# Designing a minibinder against a Flavobacterium DUF6705 protein

## The target and its site

The target is a DUF6705 domain-containing protein from Flavobacterium, possibly a single domain of it. Its binding site is made largely of loops and strands, with hydrophobic patches set among acidic side chains.

Target sequence: MKKIVIILSLMITSLSVKAQQIIPVEKMIEYRDSDTQIPDGAYLKDINGLLDKYLGTWKGIYENKNYTFIITKVKHKLINISADELFIRYLITTTTGSILEDTRNLPDTNPLVIEGDYISKSKGYYTLNYFGKNTTCGQSGVVFISTTKDNKQMKLFLSPDQDFLDSKCSKVADQILPTTSMYLTKQ

Starting minibinder, 69 residues: TLRDVFERLLKKRGITNIDIDEFVKEAEKYIVKQFGVKFESVSESVVEKLTRKEFLIIFRDVLEKLRER

Modelled complex:
């Protein structure tokens, strides 16, 4: 009797605090495809560690450019919800080391930082949103990443947005990110 | 306003075959669903909290949805 009353009192106290609802981050794709709203104040957390394999520094070569991608996991607030997201910063150089683009020191809020979106239904890949320096002329799209089974190589490519050009654009800009799969090695 | 932002974005992209009222309705649904907004409609204070990146993501995703019709 006394132990049951103590348990019930703790449960009542917990309800009064309005605990934050924790949802596995891999469930985000289900909300995107349904009419169900993400609960107010929810935290879409990577409780199963599905994003951890991507973390760190990755290097590779694509079309005679050197790529360094630095991937971090951040609890990101989206108005009334929070989600664990990958953020990708990059350094792109010529073969001789001249810097083409460098986002390594930009804050998370900078538009050039590639911001994560969702884990695929198959859990085989992760998607991120890319908005480059020339969004007017087509430097935008969805970045796709996946790893090999041993997590030592990452596949990355950009699927550029179609029909997303500004009316002022006279010539579609070349993409700085790979538009076919490139493979990177974890450092 | 939300309407003003998306009307400007549609104009900048030369997109003329999308009903702005329908676009705004879908964008508000997207914001309510994906950003955890409790209201049935998107308030001005919610719109003021959206970043430029978030506006572009919403714009792209709503545009793709409407083009699938």
């Amino acid at each position: 009797m006394k132990k049951i009353v103590i348990i019930l009192s703790l449960m009542i106290t917990s309800l009064s605090v309005k605990a934050q609802q924790i949802i596995p981050v891999e469930k985000m794709i289900e909300y995107r495809d349904s009419d169900t709203q993400i609960p107010d104040g929810a935290y879409l957390k990577d409780i199963n560690g599905l994003l951890d394999k991507y973390l760190g520094t990755w290097k590779g070569i694509y079309e005679n450019k050197n790529y360094t991608f630095i991937i971090t996991k951040v609890k990101h607030k989206l108005i009334n919800i929070s989600a664990d997201e990958l953020f990708i910063r990059y350094l792109i150089t010529t073969t001789t080391g001249s810097i083409l683009e460098d986002t390594r020191n930009l804050p998370d809020t900078n538009p050039l930082v590639i911001e994560g979106d969702y884990i695929s239904k198959s859990k085989g890949y992760y998607t991120l949103n890319y908005f480059g320096k020339n969004t007017t002329c087509g430097q935008s799209g969805v970045v796709f990443i996946s790893t090999t089974k041993d997590n030592k190589q990452m596949k990355l490519f950009l699927s550029p947005d179609q029909d997303f050009l500004d009316s002022k654009c006279s010539k579609v800009a070349d993409q700085i990110l790979p538009t076919t799969s490139m493979y990177l090695t974890k450092q | 306003t939300l309407r003003d932002v998306f009307e400007r974005l549609l104009k900048k992209r030369g997109i003329t075959n999308i009903d702005i009222d329908e676009f705004v309705k879908e964008a508000e649904k997207y914001i309510v669903k994906q950003f955890g907004v409790k209201f049935e409609s998107v308030s001005e204070s919610v719109v003021e909290k959206l970043t430029r990146k978030e506006f572009l993501i919403i714009f792209r995703d709503v545009l793709e949805k409407l083009r699938e019709r």

Binder helix 1 meets the target loop from F164 to S167. Helix 2 lies between the target's Y31–I38 segment and its L78–N80 patch, while helix 4 spans target E115, F131, D161 and F164.

All structures and outcomes here are computed predictions, and none comes from an assay. Each mutant is made from, and compared with, the current lead, initially the starting design. Substitutions always refer to the binder.

## Contacts around target F131, F164 and I79

The first mutant, E54D + L56M, is predicted to be harmless, and the lead stays unchanged. In helix 4, methionine takes over leucine's packing on target F131, as suits a hydrophobic side chain of similar size. Binder E54 only grazes target H76 and L78, so shortening it gives up little. Some packing on target I79 and F164 disappears elsewhere without evident cost.

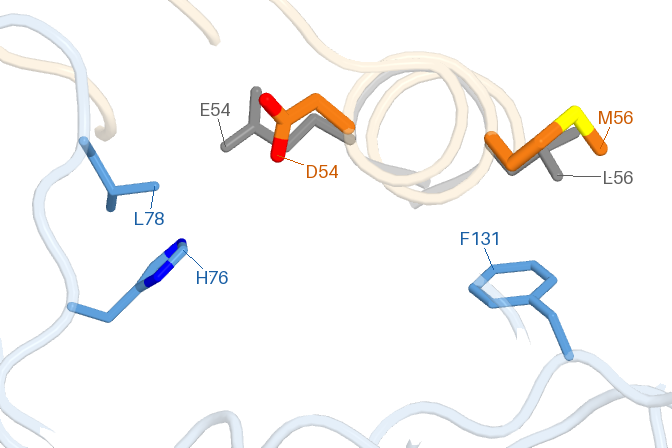
L56M and E54D near target H76, L78 and F131, with old side chains in gray, new ones in orange and target residues in blue. These views use one predicted model apiece and draw its polar contacts as dashes; the description keeps to bonds found in a majority of the models.

With R13F + Q34I + F35N + R67H, predicted affinity falls. No reliable pose emerges, so only the old contacts can be read. Binder R13 and R67 hydrogen-bond to the target backbone at F164 and D163, F35 rests on target L78 and I79, and Q34 is marginal. Losing the arginines or putting polar asparagine against a hydrophobic patch could each be responsible.

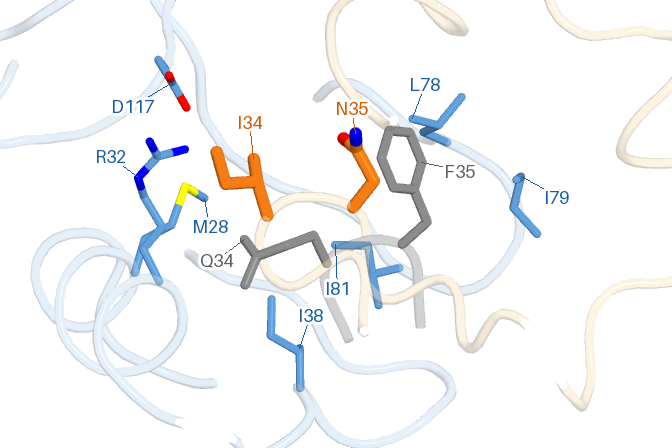
F35N and Q34I, with target R32, I38, L78, I79 and I81.

R13W + L56M is predicted to be harmful, and its placement on the target is uncertain. Since L56M was tolerated earlier, suspicion falls on position 13 in helix 1. Tryptophan offers plenty of surface for packing, but probably cannot reproduce arginine's flexible reach to the backbone of target F164.

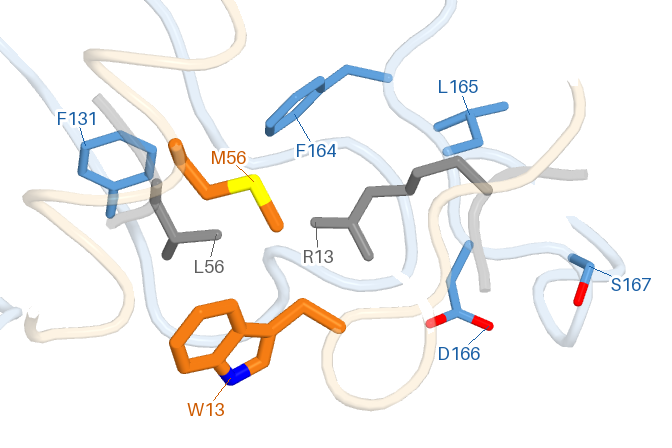
R13W and L56M laid onto the earlier design's pose, with target F131, F164 and D166.

F35L + K53R leaves predicted affinity about level and is not adopted. Leucine keeps the packing on target I79 and the backbone hydrogen bond to N80, though it loses L78. Arginine preserves the salt bridge to target E115 and the packing on F131, giving up P111 while reaching the backbone of D108. Both substitutions conserve the original chemistry, which may explain the tolerance.

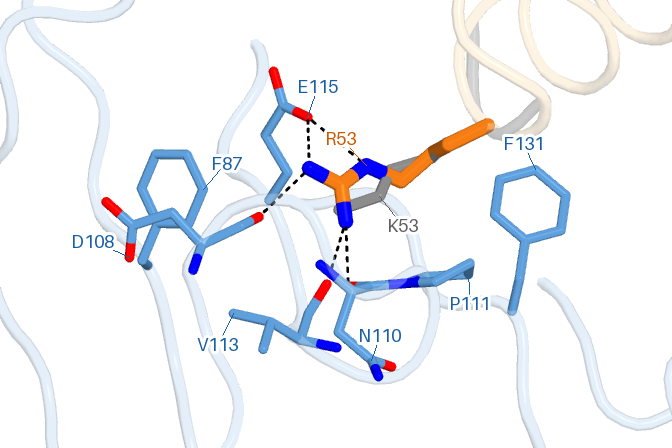
K53R among target D108, P111, E115 and F131.

Predicted affinity drops for Y30R + V32A + L56W + R67L, and the modelled complex is unreliable. Tryptophan may be too bulky where leucine met target F131, and leucine at 67 cannot make arginine's hydrogen bond to target D163. In helix 2, Y30 scarcely meets target R32 and V32 binds target Q37 through its backbone. The effects cannot be separated.

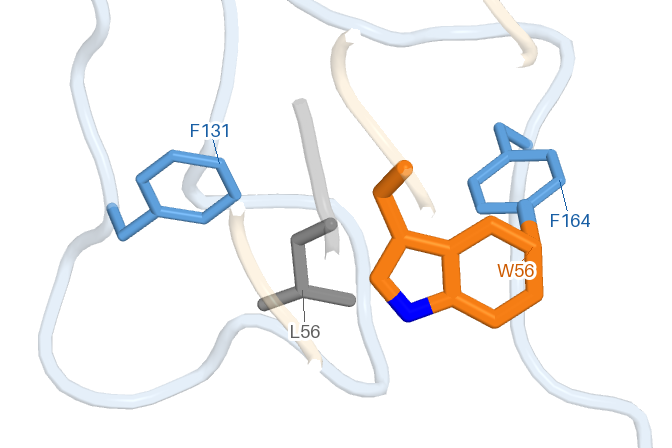
L56W beside target F131 and F164.

## Polar contacts of helices 2 and 4

The mutant K33H + I57L + R60M + L63Y is predicted to be harmful, with no trustworthy pose. Binder K33 donates hydrogen bonds to the backbone of target Y31, R32 and S34, which the shorter histidine may not reach. Methionine cannot replace R60's salt bridge to target D161 or its hydrogen bond to N129. The other substitutions reshape side chains lying on target F131 and F164.

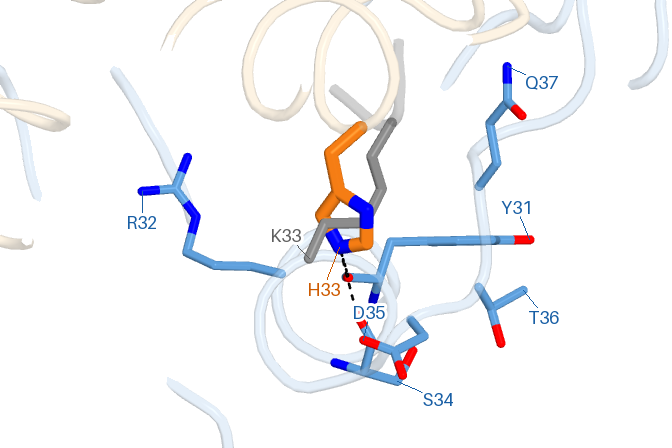
K33H with target Y31, R32, S34 and D35.

K53F + D61N also lowers predicted affinity and leaves the binding mode unresolved. In the lead, binder K53 pairs with target E115, and binder D61 with target R32. Neither replacement is charged, so the loss of these salt bridges plausibly outweighs any relief of repulsion between D61 and target D117.

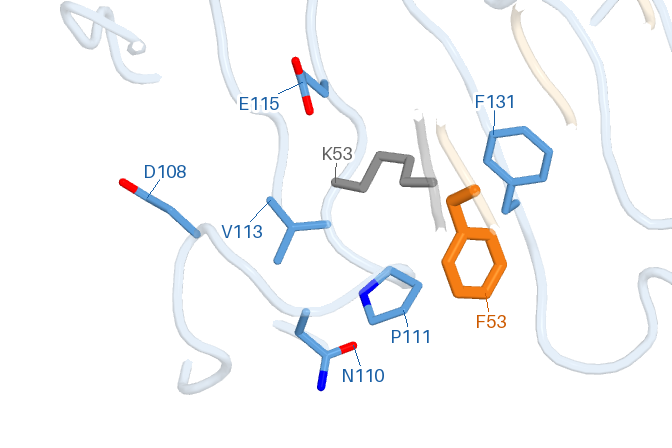
K53F with target P111, V113, E115 and F131.

For V37A + F59Y, the prediction is again a harmful one, without a dependable structure. Alanine trims the loop side chain that packs on target I79, while tyrosine adds a hydroxyl to the ring lying on target F164. These modest changes may disturb close hydrophobic packing, but the contacts do not establish a cause.

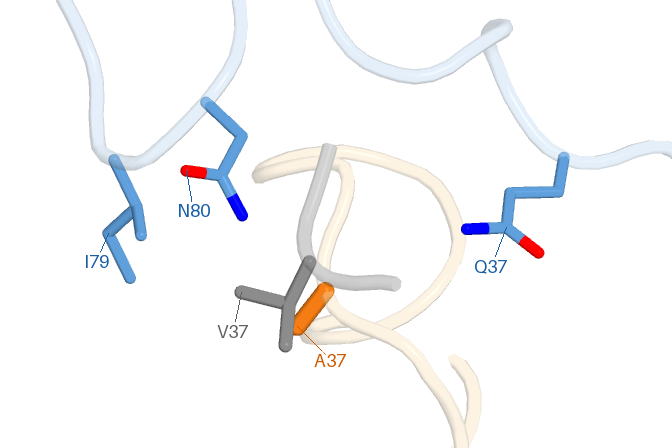
V37A near target Q37, I79 and N80.

Predicted affinity falls with V32K + R60S, which cannot be placed confidently. Lysine could in principle keep the backbone bond from binder position 32 to target Q37. Serine, however, lacks both the charge that pairs R60 with target D161 and the length that lays it against F164, making it the likelier culprit.

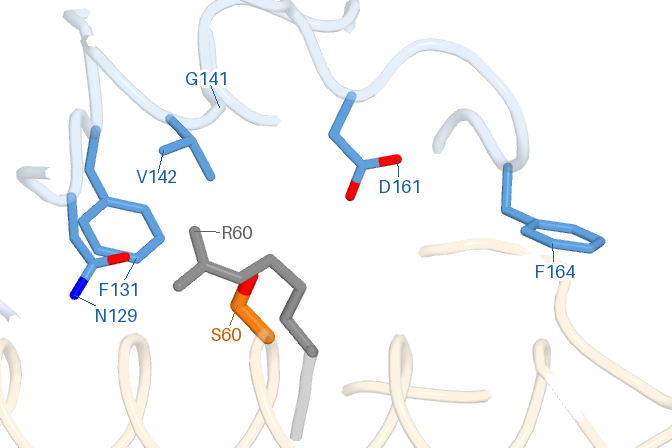
R60S with target N129, D161 and F164.

R13E + Q34D + K38R + K53R is predicted to be harmful, and no convincing pose is found. K53R was tolerated before, and binder Q34 and K38 are peripheral. Glutamate at 13 cannot donate arginine's hydrogen bond to the target backbone, and it puts negative charge near target D166, which suggests an explanation.

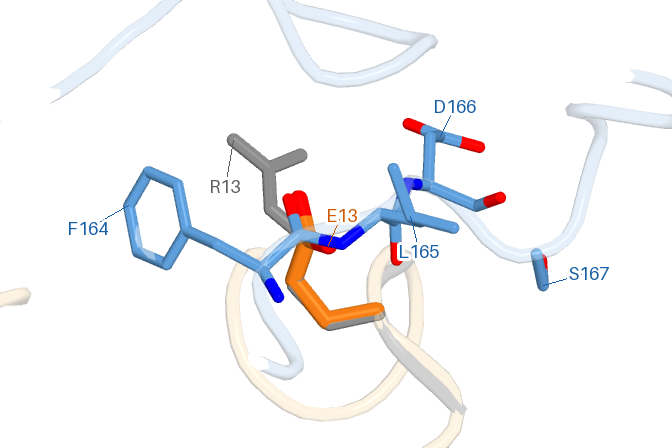
R13E laid onto the earlier design's pose, with target F164, L165, D166 and S167.

R52N + R60L brings another fall in predicted affinity and another uncertain complex. Binder R52 makes only glancing contact with target T135, which points toward position 60. Leucine, like methionine and serine before it, cannot form the salt bridge to target D161, so hydrophobic packing alone seems insufficient there.

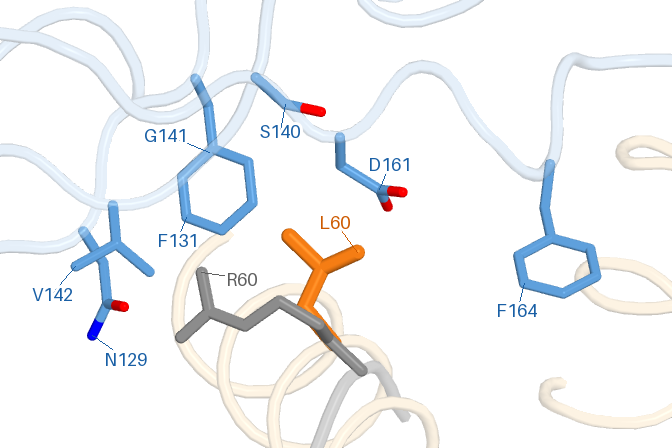
R60L with target N129, G141, D161 and F164.

## The target's acidic rim and the adjoining surface

K12A + K33R + K49Q + I57V is predicted to be helpful and becomes the current lead. Alanine loses the packing on target D166 but keeps the backbone bonds to S167. Arginine at 33 still hydrogen-bonds to the backbone of target S34, though no longer to Y31 or R32. Glutamine in helix 3 gains packing on target I79, and valine maintains that on N129 and F131. The I79 contact may contribute, but several hydrogen bonds are lost overall, and no substitution can take sole credit.

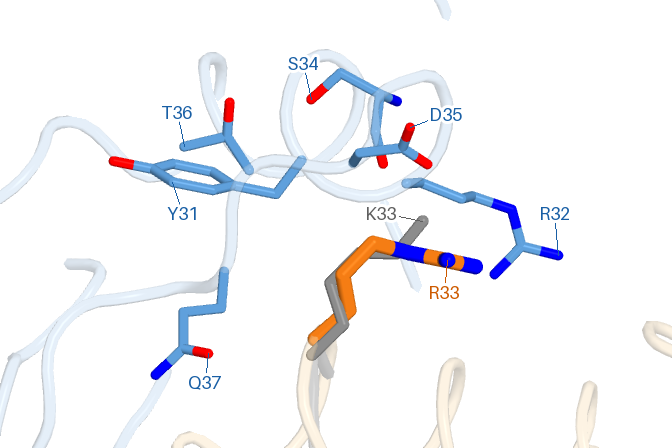
K33R with target Y31, R32, S34 and D35.

With A12D + Y30Q, predicted affinity rises further, and both substitutions are carried forward. The local contacts do not explain this: aspartate keeps the backbone bonds to target S167 but sits near the like-charged D166, and glutamine loses the hydrogen bond that Y30 makes to target R32 in the preceding lead. The benefit may be indirect, since binder R33 now forms a salt bridge with target D35 and binder L56 reaches target F164.

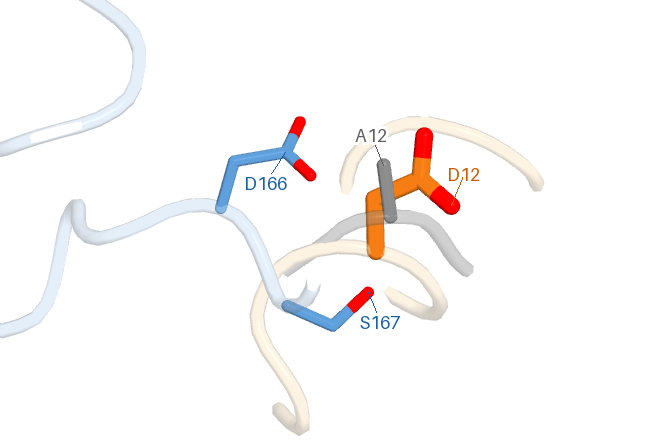
A12D beside target D166 and S167.

E54Q + L56G is predicted to be very harmful and is set aside. Position 54 stays at the fringe of target L78, whereas glycine loses leucine's packing on target F164 and hardly reaches F131. The likely cause is a gap beside these aromatic rings, perhaps compounded by glycine's tendency to destabilize helices.

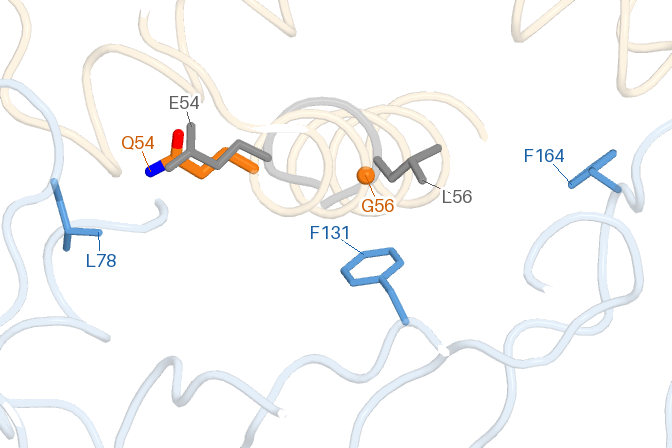
L56G and E54Q with target L78, F131 and F164.

G14E + K65R raises predicted affinity and gives a new lead. Neither position had a stable target contact before. Glutamate in the loop after helix 1 now packs on target S167, while arginine in helix 4 forms a salt bridge with target D33 and hydrogen-bonds to the backbone of R32. Extending the interface at its edges apparently outweighs the loss of a salt bridge between binder R13 and target D166.

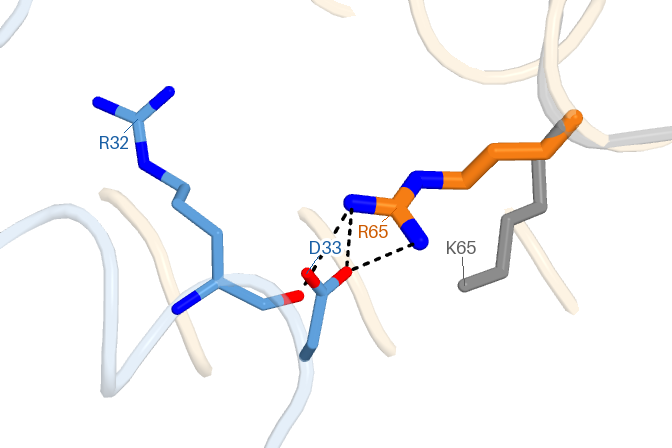
K65R with target R32 and D33.

## Packing and charge across the binding face

Predicted affinity falls for E14L + Q30H + K53Y + L56V, so the lead is kept. Leucine still packs on target S167, valine contacts F131 and F164, and histidine loses only a faint contact with target R32. Tyrosine packs on target P111 and F131 but forfeits the E115 salt bridge, the most conspicuous loss. Binder R60 also loses contacts with target G141 and D161.

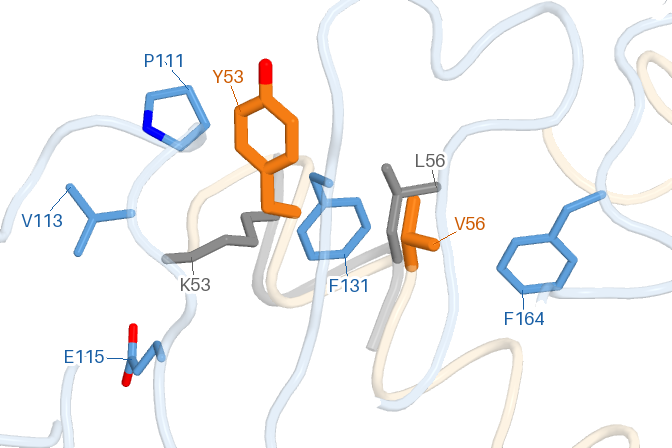
K53Y and L56V with target P111, E115, F131 and F164.

R13L + R33Q + Q34L + Q49L causes a large fall in predicted affinity. Leucine at 13 packs on target F164 and L165 but cannot hydrogen-bond through its side chain. Glutamine at 33 loses the salt bridge to target D35, although binder K29 picks one up. Position 34 stays on target R32, position 49 leaves I79, and binder R65 loses its salt bridge to target D33. The damage is probably cumulative.

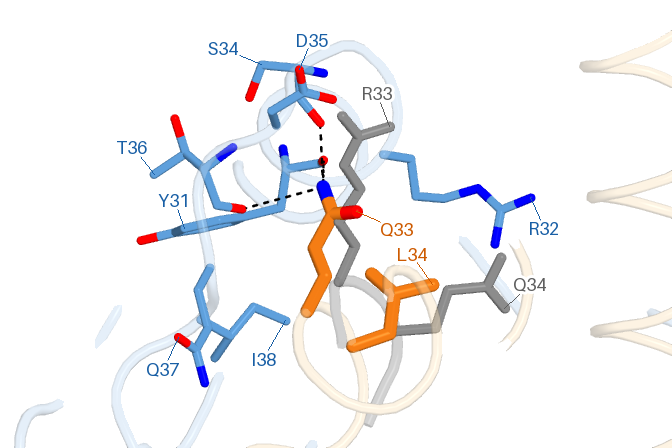
R33Q and Q34L with target R32, S34, D35 and I38.

F35L + K38Q + K53F + F59A is predicted to be strongly harmful. Leucine, tolerated earlier, keeps its packing on target L78 and I79, and position 38 remains peripheral. Phenylalanine at 53 packs on target P111 and F131 but loses the E115 salt bridge, while alanine at 59 leaves target F164, as does binder R60. These losses along helix 4 are the most plausible cause.

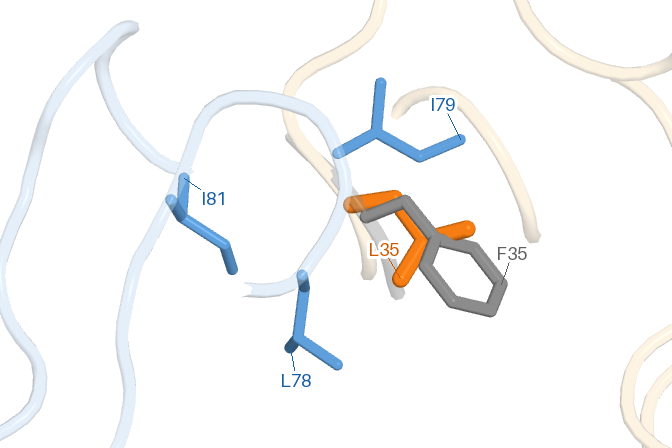
F35L against target L78, I79 and I81.

## The whole interface

The best design is the lead established by G14E + K65R. It differs from the start by K12D + G14E + Y30Q + K33R + K49Q + I57V + K65R, with much higher predicted affinity and a confidently modelled interface.

Final sequence: TLRDVFERLLKDREITNIDIDEFVKEAEKQIVRQFGVKFESVSESVVEQLTRKEFLVIFRDVLERLRER

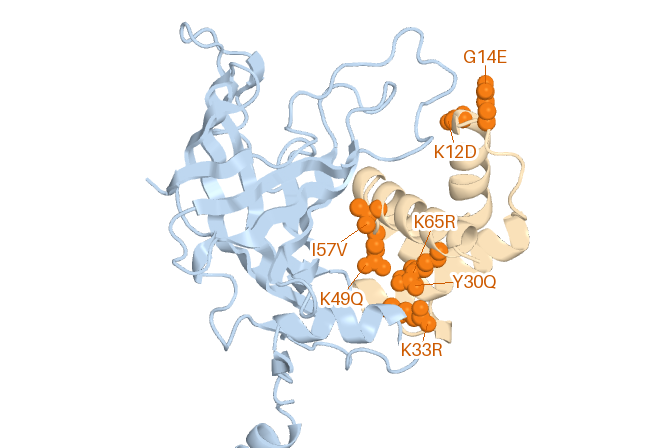
The final complex, with the target in pale blue, the binder in pale orange and side chains that differ from the start as orange spheres.

Although every mutant combines substitutions, the predictions consistently favor long, positively charged binder side chains at the target's acids and exposed backbone. These are lysine or arginine at 53 for target E115, arginine at 60 for D161, arginine at 33 for D35, and arginine at 13 for the backbone of F164. At the edges, the favored design adds R65 against target D33 and E14 against S167, while position 12 binds through its backbone and accepts varied side chains.

Between these polar contacts, the predictions favor fitted hydrophobic packing. Target F131 suits leucine or methionine at binder position 56 and valine or isoleucine at 57, while target F164 is covered by binder F59 and L63. Target I79 takes phenylalanine or leucine at binder position 35, supported by V37, Q49 and L50.

The changes to avoid, on these predictions, are replacing arginine at binder positions 13 or 60, removing the positive charge at 33 or 53, and drastically shrinking or enlarging the side chains that face target F131 and F164.